The binder covered a mixed surface of loops, strands and helix edges on a bacterial thioredoxin domain-containing protein, with aromatic side chains exposed among charged ones.

Target sequence, possibly one domain of the full protein: MNEPSPTLAAPPVRGTFDLIDHNGHEVNGRTYRGKYVIIFFGFTHCKAICPRALSRLSVVLHRLGPRAERIQPLYVTVDPRRDTPAVMKEFLASSYPRFTGLTGSTQQIEWAKRSFRVFSTEVSDQGEPDGYRMPHSAFTYVLGPNGCYLTHFTDAVEEDELTTALLSIVE

Starting design, a 63-residue minibinder: MTKRDREREFIEVLKAALAHFHEFYGPEDADEDFDFMLRSLERDGFSPADLAEIRDARARARQ

Modelled complex:
Amino acid sequence: MNEPSPTLAAPPVRGTFDLIDHNGHEVNGRTYRGKYVIIFFGFTHCKAICPRALSRLSVVLHRLGPRAERIQPLYVTVDPRRDTPAVMKEFLASSYPRFTGLTGSTQQIEWAKRSFRVFSTEVSDQGEPDGYRMPHSAFTYVLGPNGCYLTHFTDAVEEDELTTALLSIVE
Amino acid sequence: MTKRDREREFIEVLKAALAHFHEFYGPEDADEDFDFMLRSLERDGFSPADLAEIRDARARARQ
């Protein structure tokens, strides 16, 4: 019965956003009220960390079974110039079908990055399509059904630990 | 790929992300974002040497 009082101090991240989903619809935290939200920031041209994180999360969501229906997984781009709604949709459809892709204007993405305390930088790289890559702080965030930040994870957290944590969080 | 290999890749990606950092909303906000990153890494068991590399990357970016 006695839940700890919510802190009156600001949460570690604001956790708010106003973006465009991969079907072209405007979305924000109210869009996903009633569900837990898992958010990962990345981009479709990322070759290593992003596919690894998406694969890890996909395995975890599978392990959660019916509880995964209470979760909305979101993939938010840090590279909106290349990652249009259609590009995000196609990228996710075959390999990460549980995920909804989010993109937006450069301004919308920058605001979301600040809200979640995400660093990202464009770096010239002649080995990449279009000549650049986007290193970024690739954390995974969990929001509750009321849109409030609950926790986040780095790439060091293994699948079993992440599964255990989400089982304890998601009702 | 080993757990240590993943950790090292993550640190290198973070260092690259910090290399051209710009402070648009004042140094207090940038410090809070950086402190959040460090606390997250420490919580998740990244080594003191890894944390030192991140601190060095931030210091270089402030120049």

All structures and binding outcomes here came from computation, not from experiment. Each variant was built on the baseline, meaning the best design up to that point, and compared with it. Mutations always refer to the binder.

With F10L, F36Y and M37L, affinity was predicted to decrease, and the baseline stayed. In the binder's first helix, Leu10 only grazed the patch around target Ile49 and Phe139 that Phe10 had filled. In the second, Tyr36 lost target Tyr141, while Leu37 added target Phe139. The tyrosine hydroxyl may have fitted poorly, but no single mutation could be blamed.

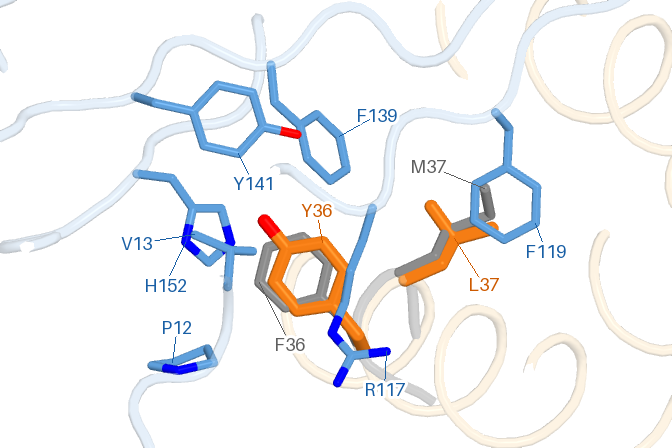
F36Y and M37L near target Arg117, Phe119, Phe139 and Tyr141, with old side chains gray, new ones orange and target residues blue, as in all close-ups. The close-ups each come from a single predicted structure, whose polar contacts are dashed; the discussion ignores those that don't recur across predictions.

The computed verdict on E9D, A16G and F46I was essentially unchanged binding, and they were not kept. Asp9 lost target Ile49 but retained the salt bridge to target Arg52. Gly16 hardly reached target Pro135, and Ile46, in a loop, still met target Ala156. These positions seemed to tolerate smaller side chains.

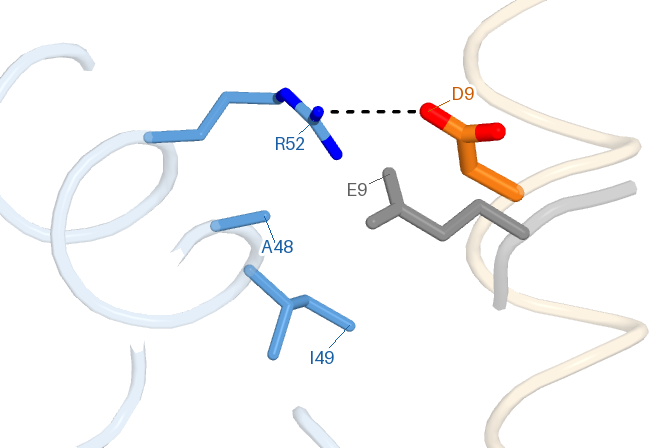
E9D beside target Ala48, Ile49 and Arg52.

Predicted affinity after F34P stood far below the baseline's. Phe34 had only brushed target Phe119, but with proline there, neighboring binder Asp33 lost its contacts with target Arg117 and Phe119. Proline lacks a backbone NH and probably distorted the second helix.

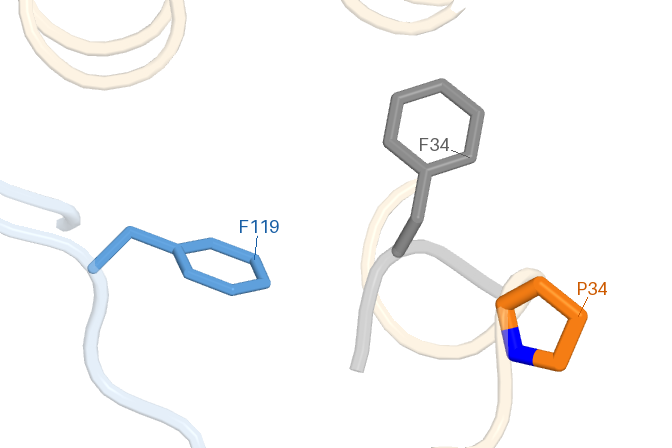
F34P beside target Phe119.

Modelled binding after A17L, D33V and F36D was greatly reduced, and no reliable complex emerged. Ala17 had sat against target Phe119, Pro135 and His136, Asp33 had paired with target Arg114 and Arg117, and Phe36 had lain among target Pro12, Val13, Phe139 and Tyr141. Crowding, lost salt bridges or a charge in a nonpolar site could each have contributed.

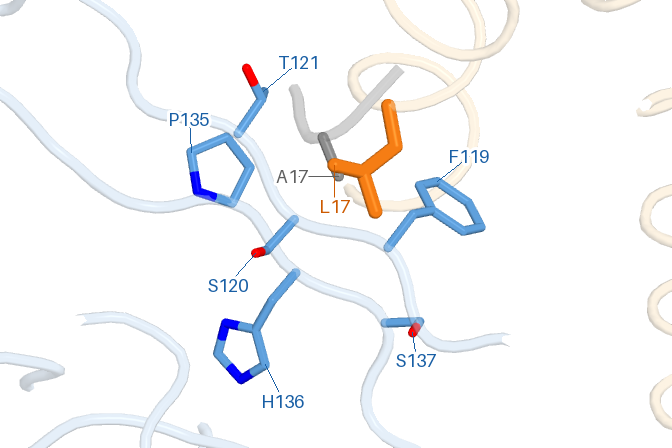
A17L among target Phe119, Thr121, Pro135 and His136.

With A16S, affinity was expected to stay put, and the baseline was retained. Serine rested on target Pro135 as alanine had, and its hydroxyl found no hydrogen-bond partner on the target.

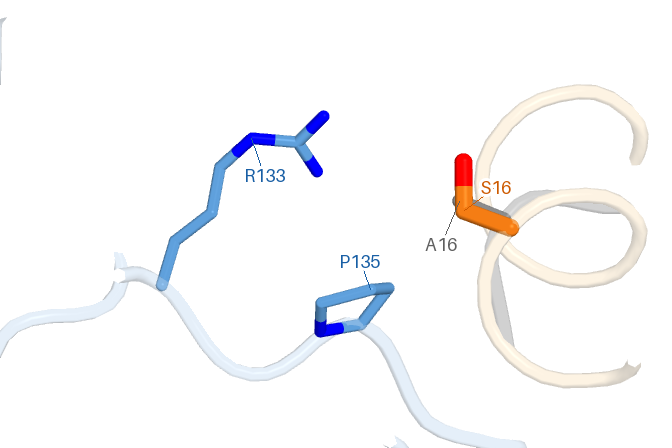
A16S near target Arg133 and Pro135.

The computed verdict on F10L alone was improved binding, and it became the baseline. Leucine kept target Ile49 and Phe139 but gave up Ala138, Thr154 and Asp155, while binder Arg6 gained a hydrogen bond to the backbone of target Asp155. The smaller side chain may have let the helix settle differently. In hindsight, the first variant's loss probably involved F36Y or M37L.

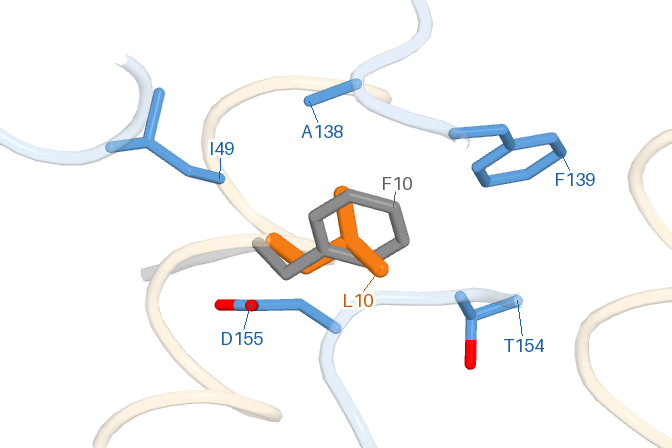
F10L among target Ile49, Ala138, Phe139, Thr154 and Asp155.

Predicted affinity after E9R, D33S and R39V stood below the baseline's. Arg9 replaced a salt bridge to target Arg52 with a nearby like charge, a plausible penalty. Ser33 held target Arg117 by a hydrogen bond instead of a salt bridge. Position 39 had no lasting target contact before or after.

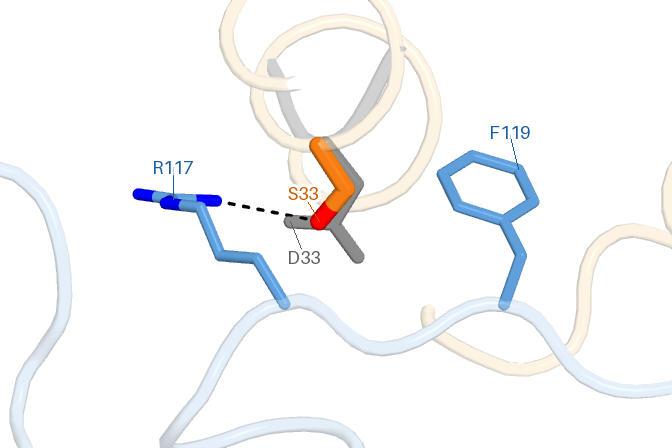
D33S beside target Arg117 and Phe119.

Modelled binding after E32I was sharply reduced, with no trustworthy placement of the binder. Glu32, in the second helix, had formed a salt bridge with target Arg117, which isoleucine cannot do. As this was the only mutation, an acid here appeared important, though the lost pairing alone might not explain so large a drop.

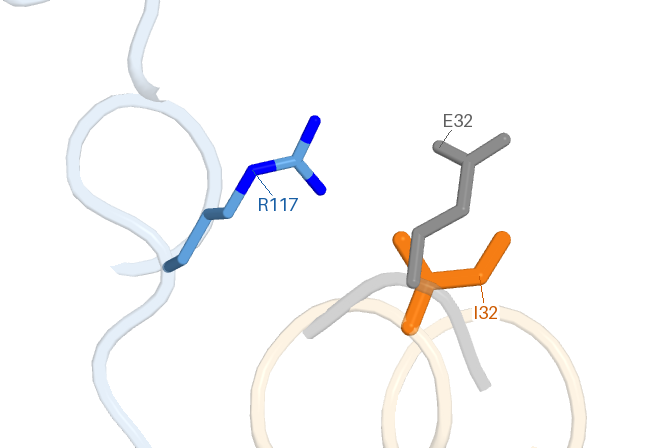
E32I near target Arg117, with the variant laid onto the earlier design's pose.

With A17E, F36L and S40Y, affinity was predicted to fall steeply, and the binding mode became uncertain. Glutamate brought bulk and charge to the site of Ala17, and leucine removed the broad ring of Phe36. Tyrosine may have been too large to replace Ser40, which had lain against target Phe139 and hydrogen-bonded to target His152.

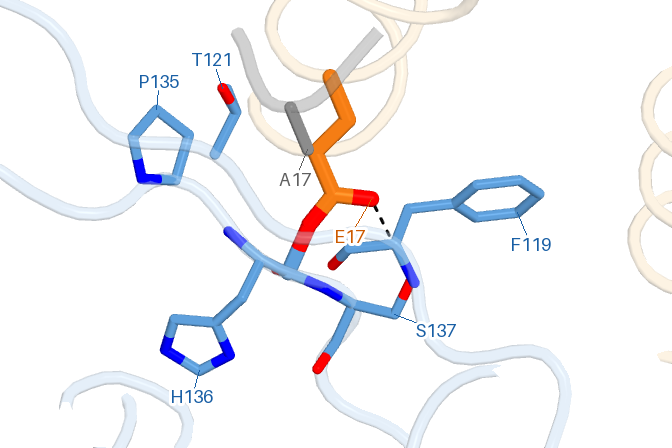
A17E among target Phe119, Thr121, Pro135 and His136.

The computed verdict on E7Y, E9D and F46V was reduced binding. Tyr7, in the first helix, gained packing on target Ala156 as Val46 nearly lost it. Asp9 still paired with target Arg52. Farther away, binder Glu32 lost its salt bridge to target Arg117, which may have mattered more than these local changes.

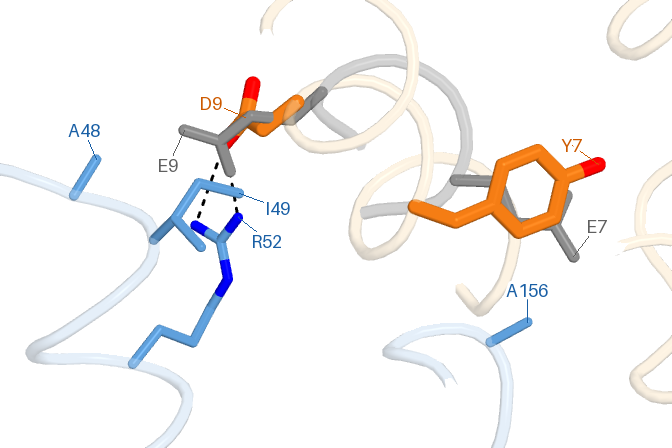
E9D and E7Y near target Ile49, Arg52 and Ala156.

Predicted affinity after A17D, F36I and R39L stood far below the baseline's, with no dependable pose. Arg39 had made no stable target contact, so suspicion fell on the charge at 17 and the loss of the ring at 36. Every variant that changed both positions had fared this badly, but their effects were never separated.

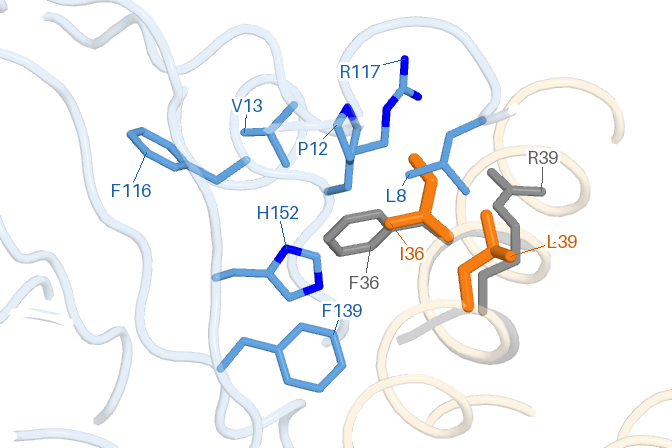
F36I and R39L near target Pro12, Val13, Arg117, Phe139 and His152.

Modelled binding after V13E, F21G and D29E was improved, and all were carried forward. Binder Val13 had simply leaned on target Pro135, whereas Glu13 also hydrogen-bonded to the side chain and backbone of target His136. In the loop between the binder's helices, Gly21 gave up target Phe119, but His22 took up that contact and Tyr25 gained a hydrogen bond to target Glu110. Glu29 preserved the salt bridge to target Arg114. Both the new hydrogen bonds and a more flexible loop could have helped.

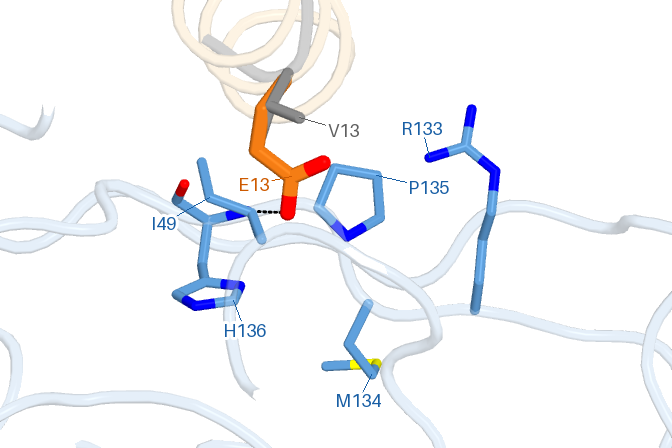
V13E near target Ile49, Pro135 and His136.

With D33N, S40A and R43I, affinity was expected to decrease. Asn33 traded the salt bridge to target Arg117 for a hydrogen bond. Ala40 and Ile43 could not make the hydrogen bonds that Ser40 and Arg43 had formed with target His152 and its backbone, respectively. That stretch of the target probably favored polar partners.

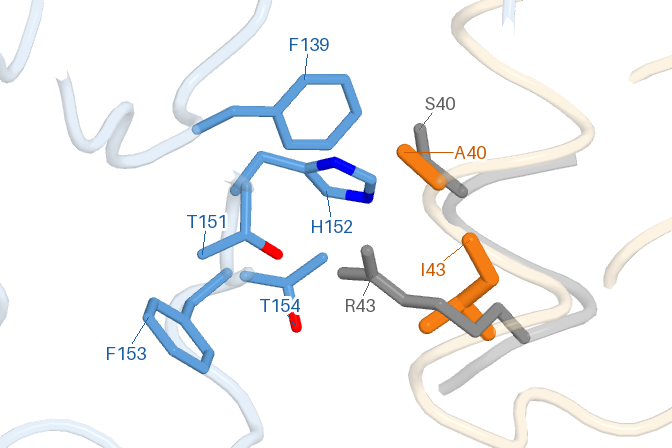
S40A and R43I near target Phe139, His152 and Thr154.

The computed verdict on the reversion L10F was roughly unchanged binding, so Leu10 stayed. The ring regained target Ala138, Thr154 and Asp155, while binder Glu13 lost a hydrogen bond to target His136. These changes may have offset each other, and leucine's earlier advantage apparently depended on its surroundings.

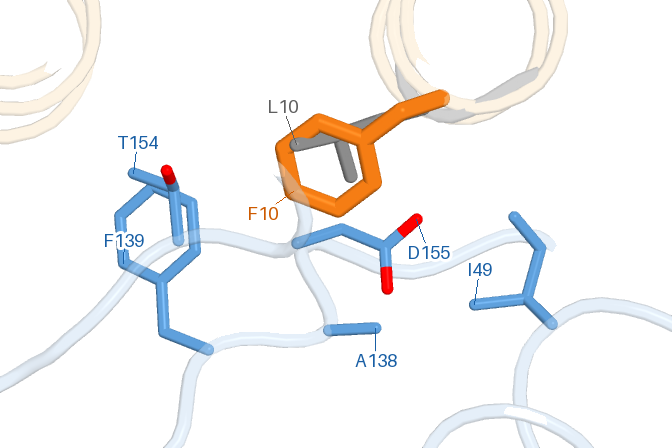
L10F among target Ala138, Phe139, Thr154 and Asp155.

Predicted affinity after A19L, Y25W and D33T stood above the baseline's, and this variant replaced it. In the binder's loop, Trp25 kept the hydrogen bond to target Glu110 and the packing on Arg114, and spread onto Lys113 and Phe119. Its larger ring plausibly suited the long nonpolar stems of those charged side chains, though it was not tried alone. Leu19 only skimmed target Thr121 and Val123. Thr33 lay against target Arg117 and Phe119 without a salt bridge, so an acid at 33 was not essential in this setting.

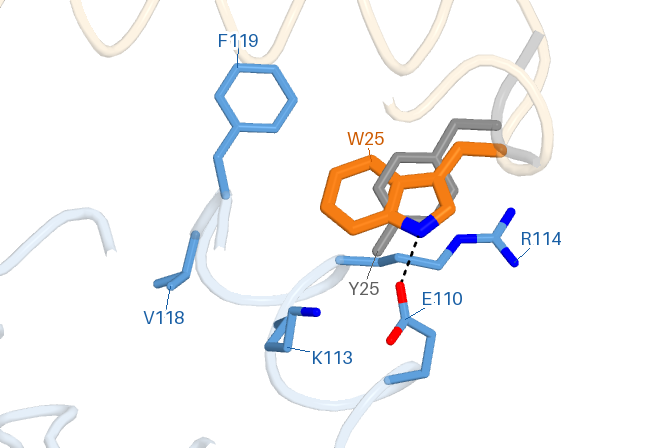
Y25W among target Glu110, Lys113, Arg114 and Phe119.

Modelled binding after F24M was about the same, and Phe24 was kept. Methionine lost the ring's contact with target Glu110, suggesting that this loop contact contributed little.

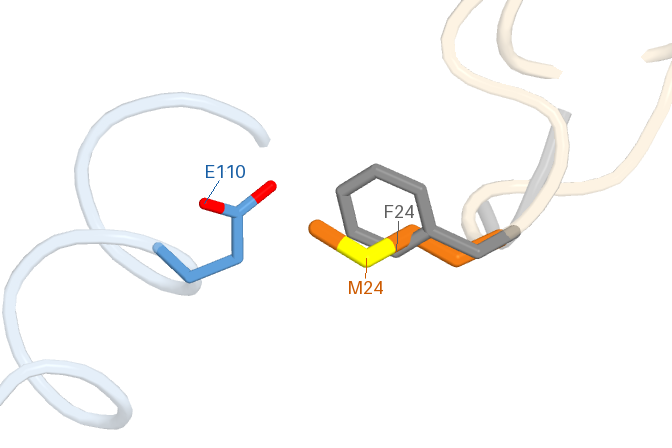
F24M near target Glu110.

The best design carried F10L, V13E, A19L, F21G, Y25W, D29E and D33T. It was predicted to bind far better than the start, with a confidently modelled interface.

Final sequence: MTKRDRERELIEELKAALLHGHEFWGPEEADETFDFMLRSLERDGFSPADLAEIRDARARARQ

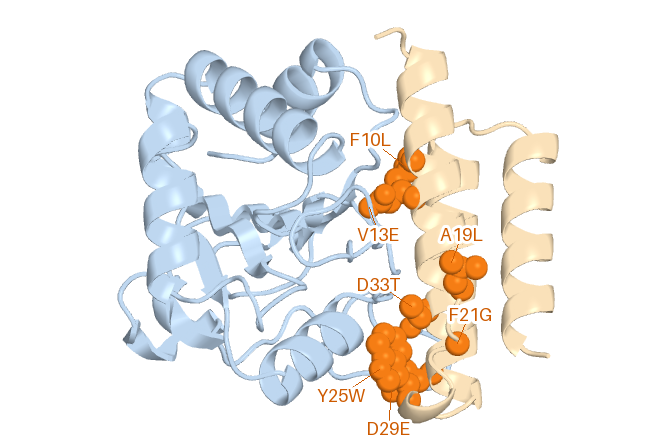
The final complex, with the target pale blue, the binder pale orange and side chains that differ from the start as orange spheres.

Overall, the predictions favored a nonpolar core against target Phe119 and Phe139, with leucine or phenylalanine at binder position 10, a small alanine at 17 and phenylalanine at 36. Around it, they favored binder acids facing the target's arginines: position 9 at Arg52, 29 at Arg114 and especially 32 at Arg117. The best design also offered hydrogen bonds from Glu13 to target His136 and from Ser40 and Arg43 to target His152, and laid Trp25 across the target's Glu110–Arg114 stretch. Binder positions 16 and 24 tolerated the changes tried.

The clearest things to avoid, by prediction, were proline at binder position 34 and isoleucine in place of the acid at 32. Evidence from combined mutations also argued against bulk or charge at 17, replacing Phe36, a positive charge at 9, and removing the hydrogen-bonding groups at 40 and 43.